# Mutating a minibinder against a secreted protein

The target was a secreted protein, or possibly one domain of it: MGTGMRWRTATAAVTTTLAGTLGLGLMAPVAHAAGHGPCYDGRCKTTVSRPTSIKVDSHRFGFGKLRITHISSRSVKMSATTTGGARLSGSTSPGGTVRLNNLRIRVQSVSGHKAKLVLAPAS

The starting minibinder had this sequence: MKIEFDELSKDSPYYVYANQYFVMKLTRQKNGTYKVVIRRLKGVSPSAGPSLEEVLDMIKRDNPIRVKKPEINGDTLTLDIEPLPQ

Here is the predicted structure of the unmutated complex.
Amino acid sequence: MGTGMRWRTATAAVTTTLAGTLGLGLMAPVAHAAGHGPCYDGRCKTTVSRPTSIKVDSHRFGFGKLRITHISSRSVKMSATTTGGARLSGSTSPGGTVRLNNLRIRVQSVSGHKAKLVLAPAS
Amino acid sequence: MKIEFDELSKDSPYYVYANQYFVMKLTRQKNGTYKVVIRRLKGVSPSAGPSLEEVLDMIKRDNPIRVKKPEINGDTLTLDIEPLPQ
């Protein structure tokens, strides 16, 4: 029996309002869903070129923001604060993986100060 | 606590796992074993989660591994692990 029904029902809301446009409108209505973004469900590939925050589903991962705090050719540092106030942190080199709670972040590569990150939920 | 050895053995020389109780870093070594360092998070009540002894026991229980040189020193557990075939 599924306990993940909340995010399953959220998928029903968006496509009909913007089906007739060039796709640009799809992003605008989703912005009002607070916390939607390309990485919200923890499944994305993204490139970061400077310290930044990535929004994720706090009910699934225990934190609502993944912070990328430092990027270099030797390491990428990241952190998150859980809803209970715990500070999670980790760093790894290119090719490595950091898991914060049940969110997995692979640092696929770093070129210059741009890091390619692959996010996926852990089990 | 299961360790995802398939991910570590492909392209990932390092694996870091953090939750509200601890942070764990696994590093693949040249001889096919892994160095593991686990540190309890600061500010966590001693009774609020597993002790490092319990974490070690969970790792042994949940993974087909041989544990070598386990050492607990303060808030840090250090060990080497060798995945067993199976």
């Amino acid at each position: 029996m599924g306990t993940g029904m909340r995010w399953r029902t959220a998928t029903a809301a968006v496509t009909t309002t913007l089906a007739g446009t060039l796709g640009l409108g799809l992003m605008a209505p989703v912005a009002h869903a607070a916390g939607h973004g390309p990485c919200y469900d923890g499944r994305c590939k993204t490139t970061v070129s400077r310290p930044t925050s990535i929004k994720v589903d706090s009910h699934r991962f225990g934190f609502g923001k993944l912070r990328i705090t430092h990027i270099s050719s030797r390491s990428v540092k990241m952190s998150a604060t859980t809803t209970g106030g715990a500070r999670l942190s980790g760093s790894t080199s290119p090719g490595g993986t950091v898991r914060l709670n049940n969110l997995r972040i692979r640092v696929q590569s770093v070129s210059g100060h741009k890091a390619k990150l692959v996010l996926a939920p852990a089990s | 606590m299961k360790i995802e050895f398939d991910e570590l053995s492909k392209d990932s020389p390092y694996y870091v796992y953090a939750n509200q109780y601890f942070v764990m870093k696994l590093t693949r070594q040249k001889n096919g074993t892994y160095k593991v360092v686990i540190r309890r998070l600061k500010g966590v009540s001693p009774s609020a989660g597993p002790s490092l002894e319990e974490v070690l026991d969970m790792i042994k229980r949940d993974n087909p591994i041989r544990v070598k040189k386990p050492e607990i020193n303060g808030d840090t557990l250090t060990l080497d692990i060798e995945p067993l075939p199976q």

All structures and binding outcomes here were predicted by a model, and experiments might show something different.

## 1. P83K

Binder Pro83, in strand 6, had no steady contact with the target. Changing it to lysine improved predicted binding, and this variant became the template, the design on which further mutations were made. Lys83 made no steady contact either, so the interface did not explain the gain.

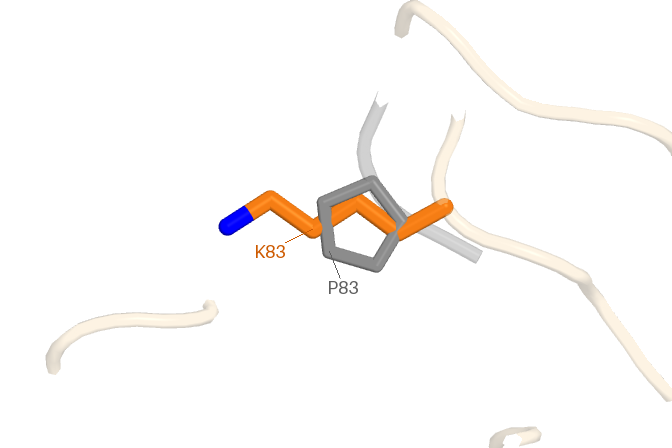
P83K, with the old side chain in gray and the new in orange; target residues, blue in other close-ups, are too distant to appear. Throughout, dashed lines are the polar contacts of just the one model drawn; some don't hold up in repeat predictions, and the text doesn't count them.

## 2. S12I

Ser12, in a binder loop, hydrogen-bonded to target Thr92 and Ser93 and rested against Gly95. With isoleucine, the modelled interaction got much weaker. Ile12 touched target Gly95 and Gly96, but the hydrogen bonds were gone, as was the one from binder Ser9 to the Gly95 backbone. A hydrocarbon side chain probably could not make up for serine's polar contacts.

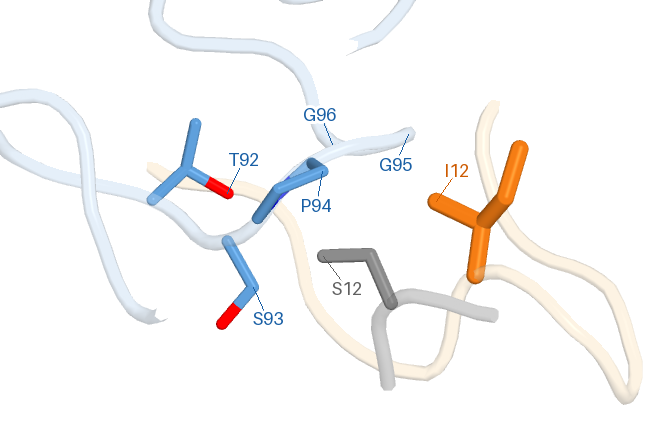
S12I beside target residues Thr92 through Gly96.

## 3. L41Y

The binder's loop residue Leu41 only grazed target Ala86, Arg87 and Leu88. Tyrosine here was expected to hurt binding. Tyr41 still brushed Arg87 and Leu88, while binder Ser9 and Tyr14 lost hydrogen bonds to the target backbone at Gly95 and Ser93, respectively. The larger ring may have shifted the binder without gaining a useful contact.

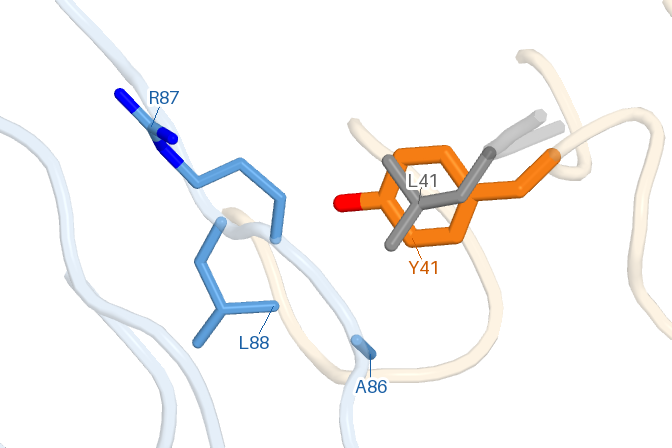
L41Y near target Ala86, Arg87 and Leu88.

## 4. D62Y

Asp62, in binder helix 1, made no lasting target contact. Its mutation to tyrosine was predicted to destabilize the complex. Tyr62 also stayed off the interface, yet binder Tyr14 lost its contact with target Thr92 and its hydrogen bond to the Ser93 backbone. The effect was presumably indirect.

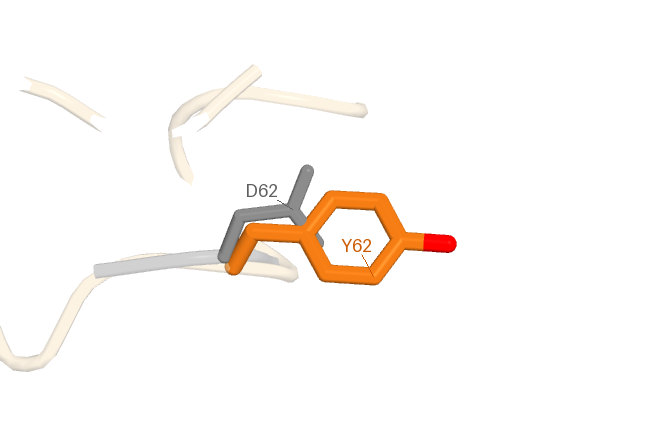
D62Y, with no target residue near enough to draw.

## 5. Y15Q

Tyr15, in binder strand 1, lay against target Thr97 and Arg99. The glutamine variant was far less likely to bind, by the model, and could not be placed reliably on the target. Glutamine probably lacked the broad, flat surface that the ring had offered these side chains.

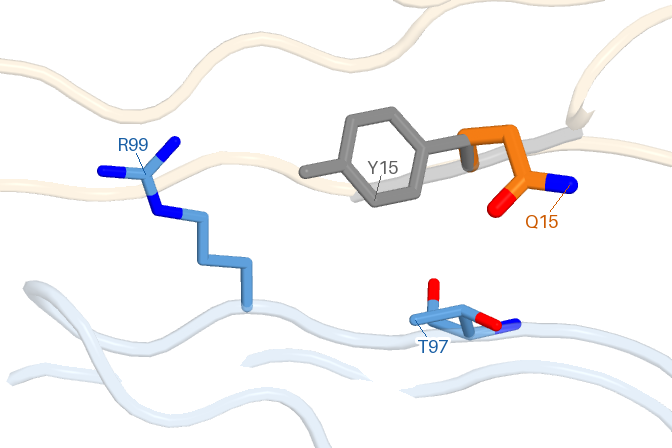
Y15Q laid onto the template's pose, with target Thr97 and Arg99.

## 6. E7D

Glu7, in a binder loop, hydrogen-bonded to target Thr97 and lay along Arg104, forming a salt bridge with it. Shortening it to aspartate greatly reduced predicted binding. Asp7 kept the salt bridge but lost the other contacts. This suggested that a negative charge was not enough, and that the side chain's reach or nonpolar surface mattered.

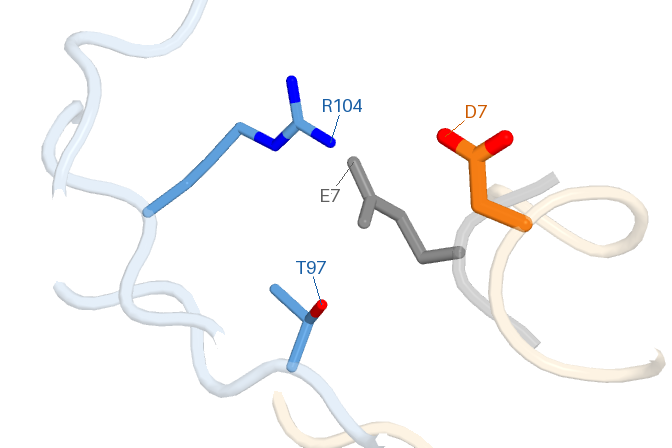
E7D with target Thr97 and Arg104.

## 7. A18T

Ala18, in binder strand 1, formed backbone hydrogen bonds with target Arg99 and Asn101, as neighboring strands do in a β-sheet. Threonine was expected to hurt badly. No dependable bound arrangement emerged, leaving no new contacts to inspect. A branched side chain may have crowded a place where the backbones needed to approach closely.

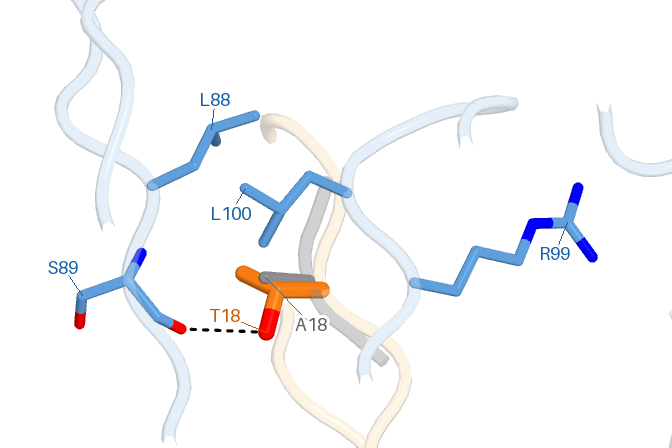
A18T among target Leu88, Ser89, Arg99 and Leu100.

## 8. V16Y

On the same binder strand, Val16 paired its backbone with target Thr97 and Arg99 and leaned on Val98. Tyrosine made the modelled interaction much weaker. Tyr16 touched target Gly90 and Val98 and stayed bonded to Arg99, but the backbone bond to Thr97 disappeared. The bulky ring likely pried part of the strand pairing apart.

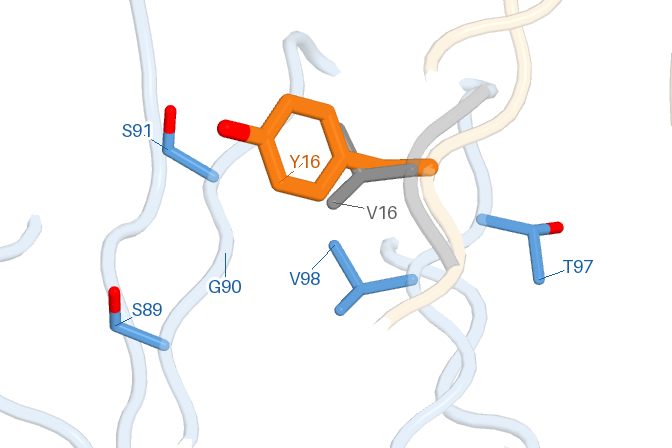
V16Y with target Ser89, Gly90, Ser91, Thr97 and Val98.

## 9. A18Y

This step put tyrosine in place of binder Ala18, the backbone partner of target Arg99 and Asn101. Predicted binding was sharply reduced, and the model found no convincing way to seat the binder. As with threonine, a lack of room was a plausible cause.

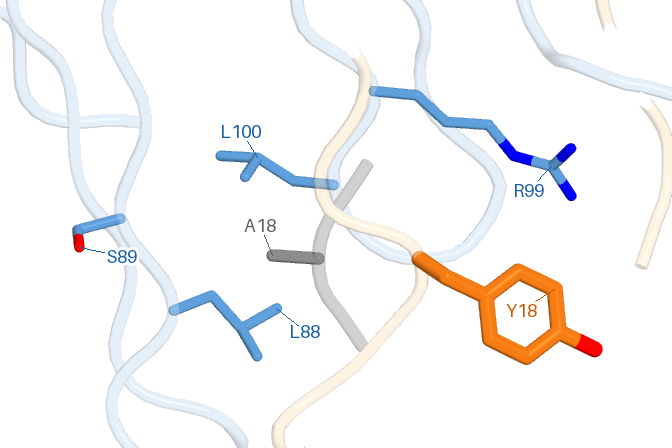
A18Y among target Leu88, Ser89, Arg99 and Leu100.

## 10. Y15F

Phenylalanine removed only the hydroxyl from binder Tyr15, which rested on target Thr97 and Arg99. Predicted binding was essentially unchanged, and the template kept tyrosine. Phe15 held the same contacts, although hydrogen bonds from binder Glu7, Ser9 and Ser12 to target Thr97, Gly95 and Ser93, respectively, dropped out. Set beside Y15Q, this suggested that the ring mattered and the hydroxyl was dispensable.

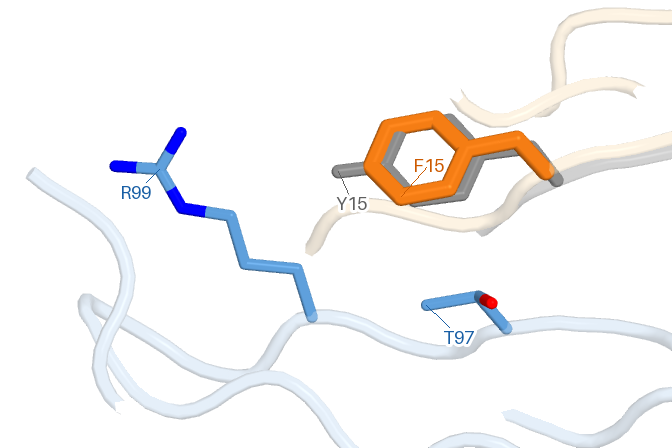
Y15F with target Thr97 and Arg99.

## 11. A18W

Binder Ala18, bonded through its backbone to target Arg99 and Asn101, was next changed to tryptophan. The mutation was predicted to destabilize the complex severely, and the binder's placement became uncertain. Threonine, tyrosine and tryptophan differ in chemistry but are all larger than alanine, which pointed to a size limit.

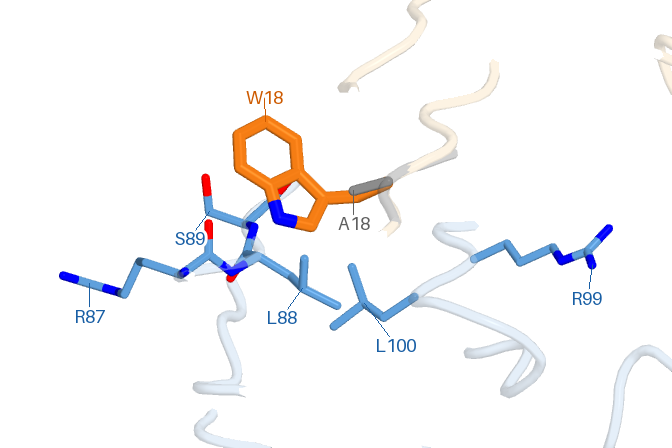
A18W laid onto the template's pose, with target Arg87, Leu88, Ser89, Arg99 and Leu100.

## 12. V23R

Val23, in binder strand 2, made only glancing contact with target Ser89. With arginine, the modelled interaction stayed about as strong, and the mutation was not carried forward. Arg23 gained a hydrogen bond to the Ser89 backbone. The cost of ordering and partly desolvating a long, charged side chain may have offset that gain.

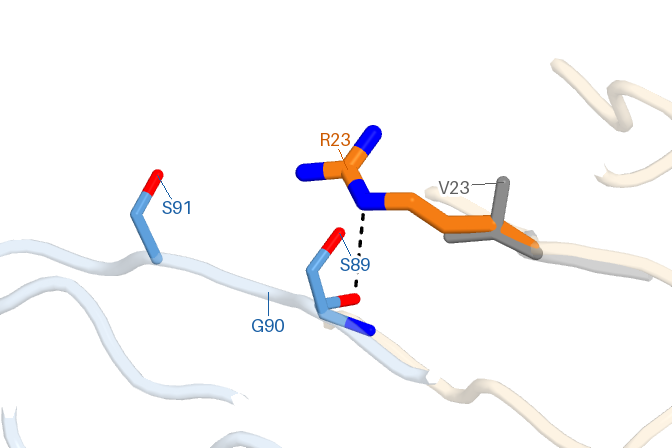
V23R near target Ser89, Gly90 and Ser91.

## 13. S12H

Histidine replaced binder Ser12, which hydrogen-bonded to target Thr92 and Ser93 and touched Gly95. The variant was more likely to bind, by the model, and S12H joined P83K in the template. His12 kept serine's contacts, added a hydrogen bond to the Ser93 backbone, and nestled against target Ser93 and Gly96, although binder Ser9 lost its bond to Gly95. Unlike isoleucine, histidine offered extra surface together with hydrogen bonding, which probably suited this bend in the target chain.

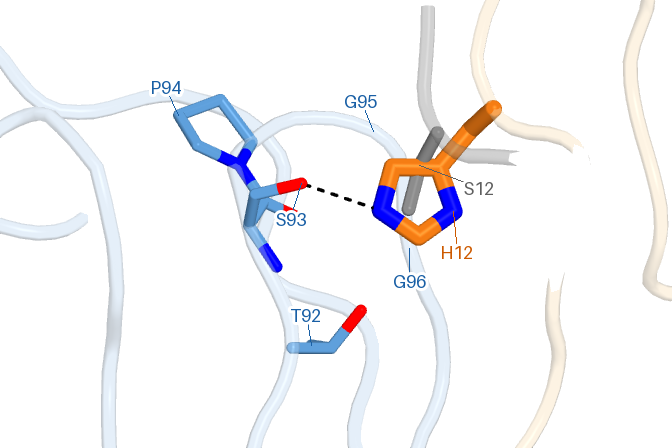
S12H beside target residues Thr92 through Gly96.

## 14. Y14S

Tyr14, in binder strand 1, sat against target Thr92. Predicted binding was reduced when it became serine, so the template stayed as it was. Ser14 had no steady target contact, most likely because it was too short to span the gap.

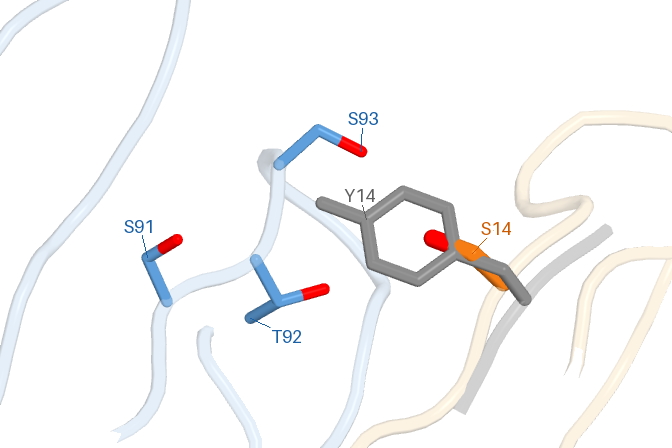
Y14S near target Ser91, Thr92 and Ser93.

## 15. E7L

In the current template, binder Glu7 lay against target Arg104 and formed a salt bridge with it. Leucine was expected to help, and E7L entered the template. Leu7 gave up Arg104 and settled against target Thr97. Binder Tyr14, Tyr15 and Val16 also lost packing against target Thr92, Arg99 and Val98, respectively. A nonpolar contact with Thr97 may have been worth more than the salt bridge, though with those losses the contacts explained the gain only partly.

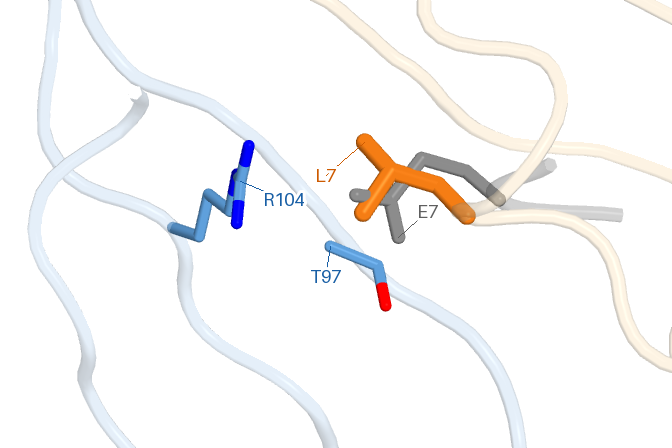
E7L with target Thr97 and Arg104.

## 16. V16N

Binder Val16 still paired its backbone with target Thr97 and Arg99. Asparagine made the design far less likely to bind, by the model, and was not kept. The variant had no trustworthy bound structure. Asparagine is polar and favors β-strands much less than valine does, so it may have unsettled the pairing.

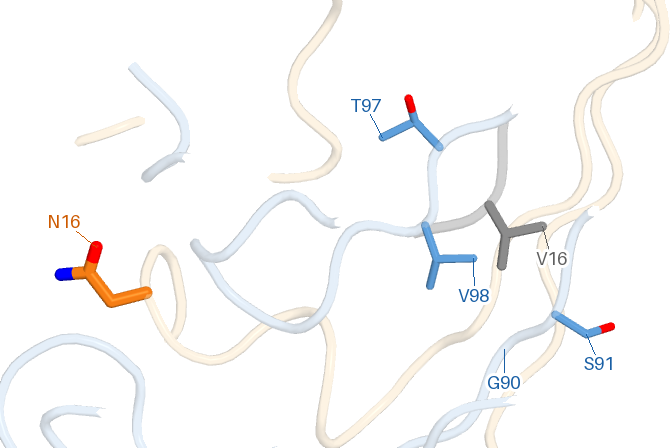
V16N laid onto the template's pose, with target Gly90, Ser91, Thr97 and Val98.

## What the target wanted from a binder

The best design carried P83K, S12H and E7L. Its predicted binding was greatly improved over the start, and its interface was modelled with confidence.

Final sequence: MKIEFDLLSKDHPYYVYANQYFVMKLTRQKNGTYKVVIRRLKGVSPSAGPSLEEVLDMIKRDNPIRVKKPEINGDTLTLDIEKLPQ

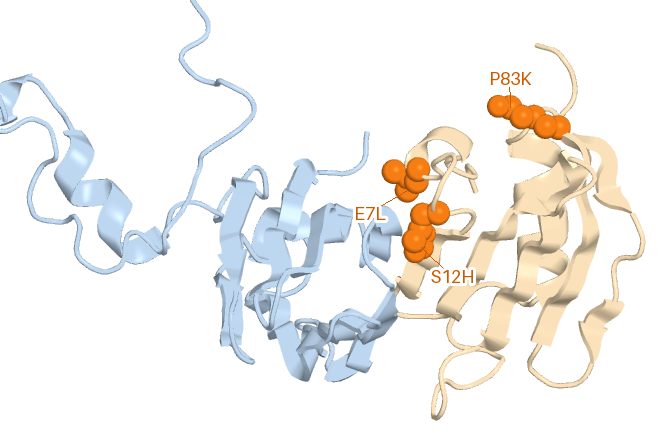
The final complex, with the target in pale blue, the binder in pale orange, and the mutated binder side chains Leu7, His12 and Lys83 as orange spheres.

Above all, the predictions favored a binder strand whose backbone, at Val16 and Ala18, paired with target Thr97, Arg99 and Asn101. Position 16 did best with compact, strand-forming valine, and position 18 with small alanine. Position 15 called for an aromatic ring against target Thr97, either tyrosine or phenylalanine. Binder Tyr17 lay against target Arg99 and Asn101 but was never varied.

Around that strand, the predictions favored histidine at binder position 12, hydrogen-bonding to target Thr92 and Ser93, and nonpolar leucine at position 7, touching target Thr97. Binder Glu4, also untested, formed salt bridges with target Arg99 and Arg104 in the final complex. Lys83 was favored for reasons the contacts did not reveal.

In the binder, the model argued against enlarging position 18, putting a bulky or polar residue at 16, removing the ring at 14 or 15, giving up hydrogen bonding at 12, and shortening the acid at 7. It also disfavored tyrosine at position 41, on the fringe of the interface, and at position 62, away from it.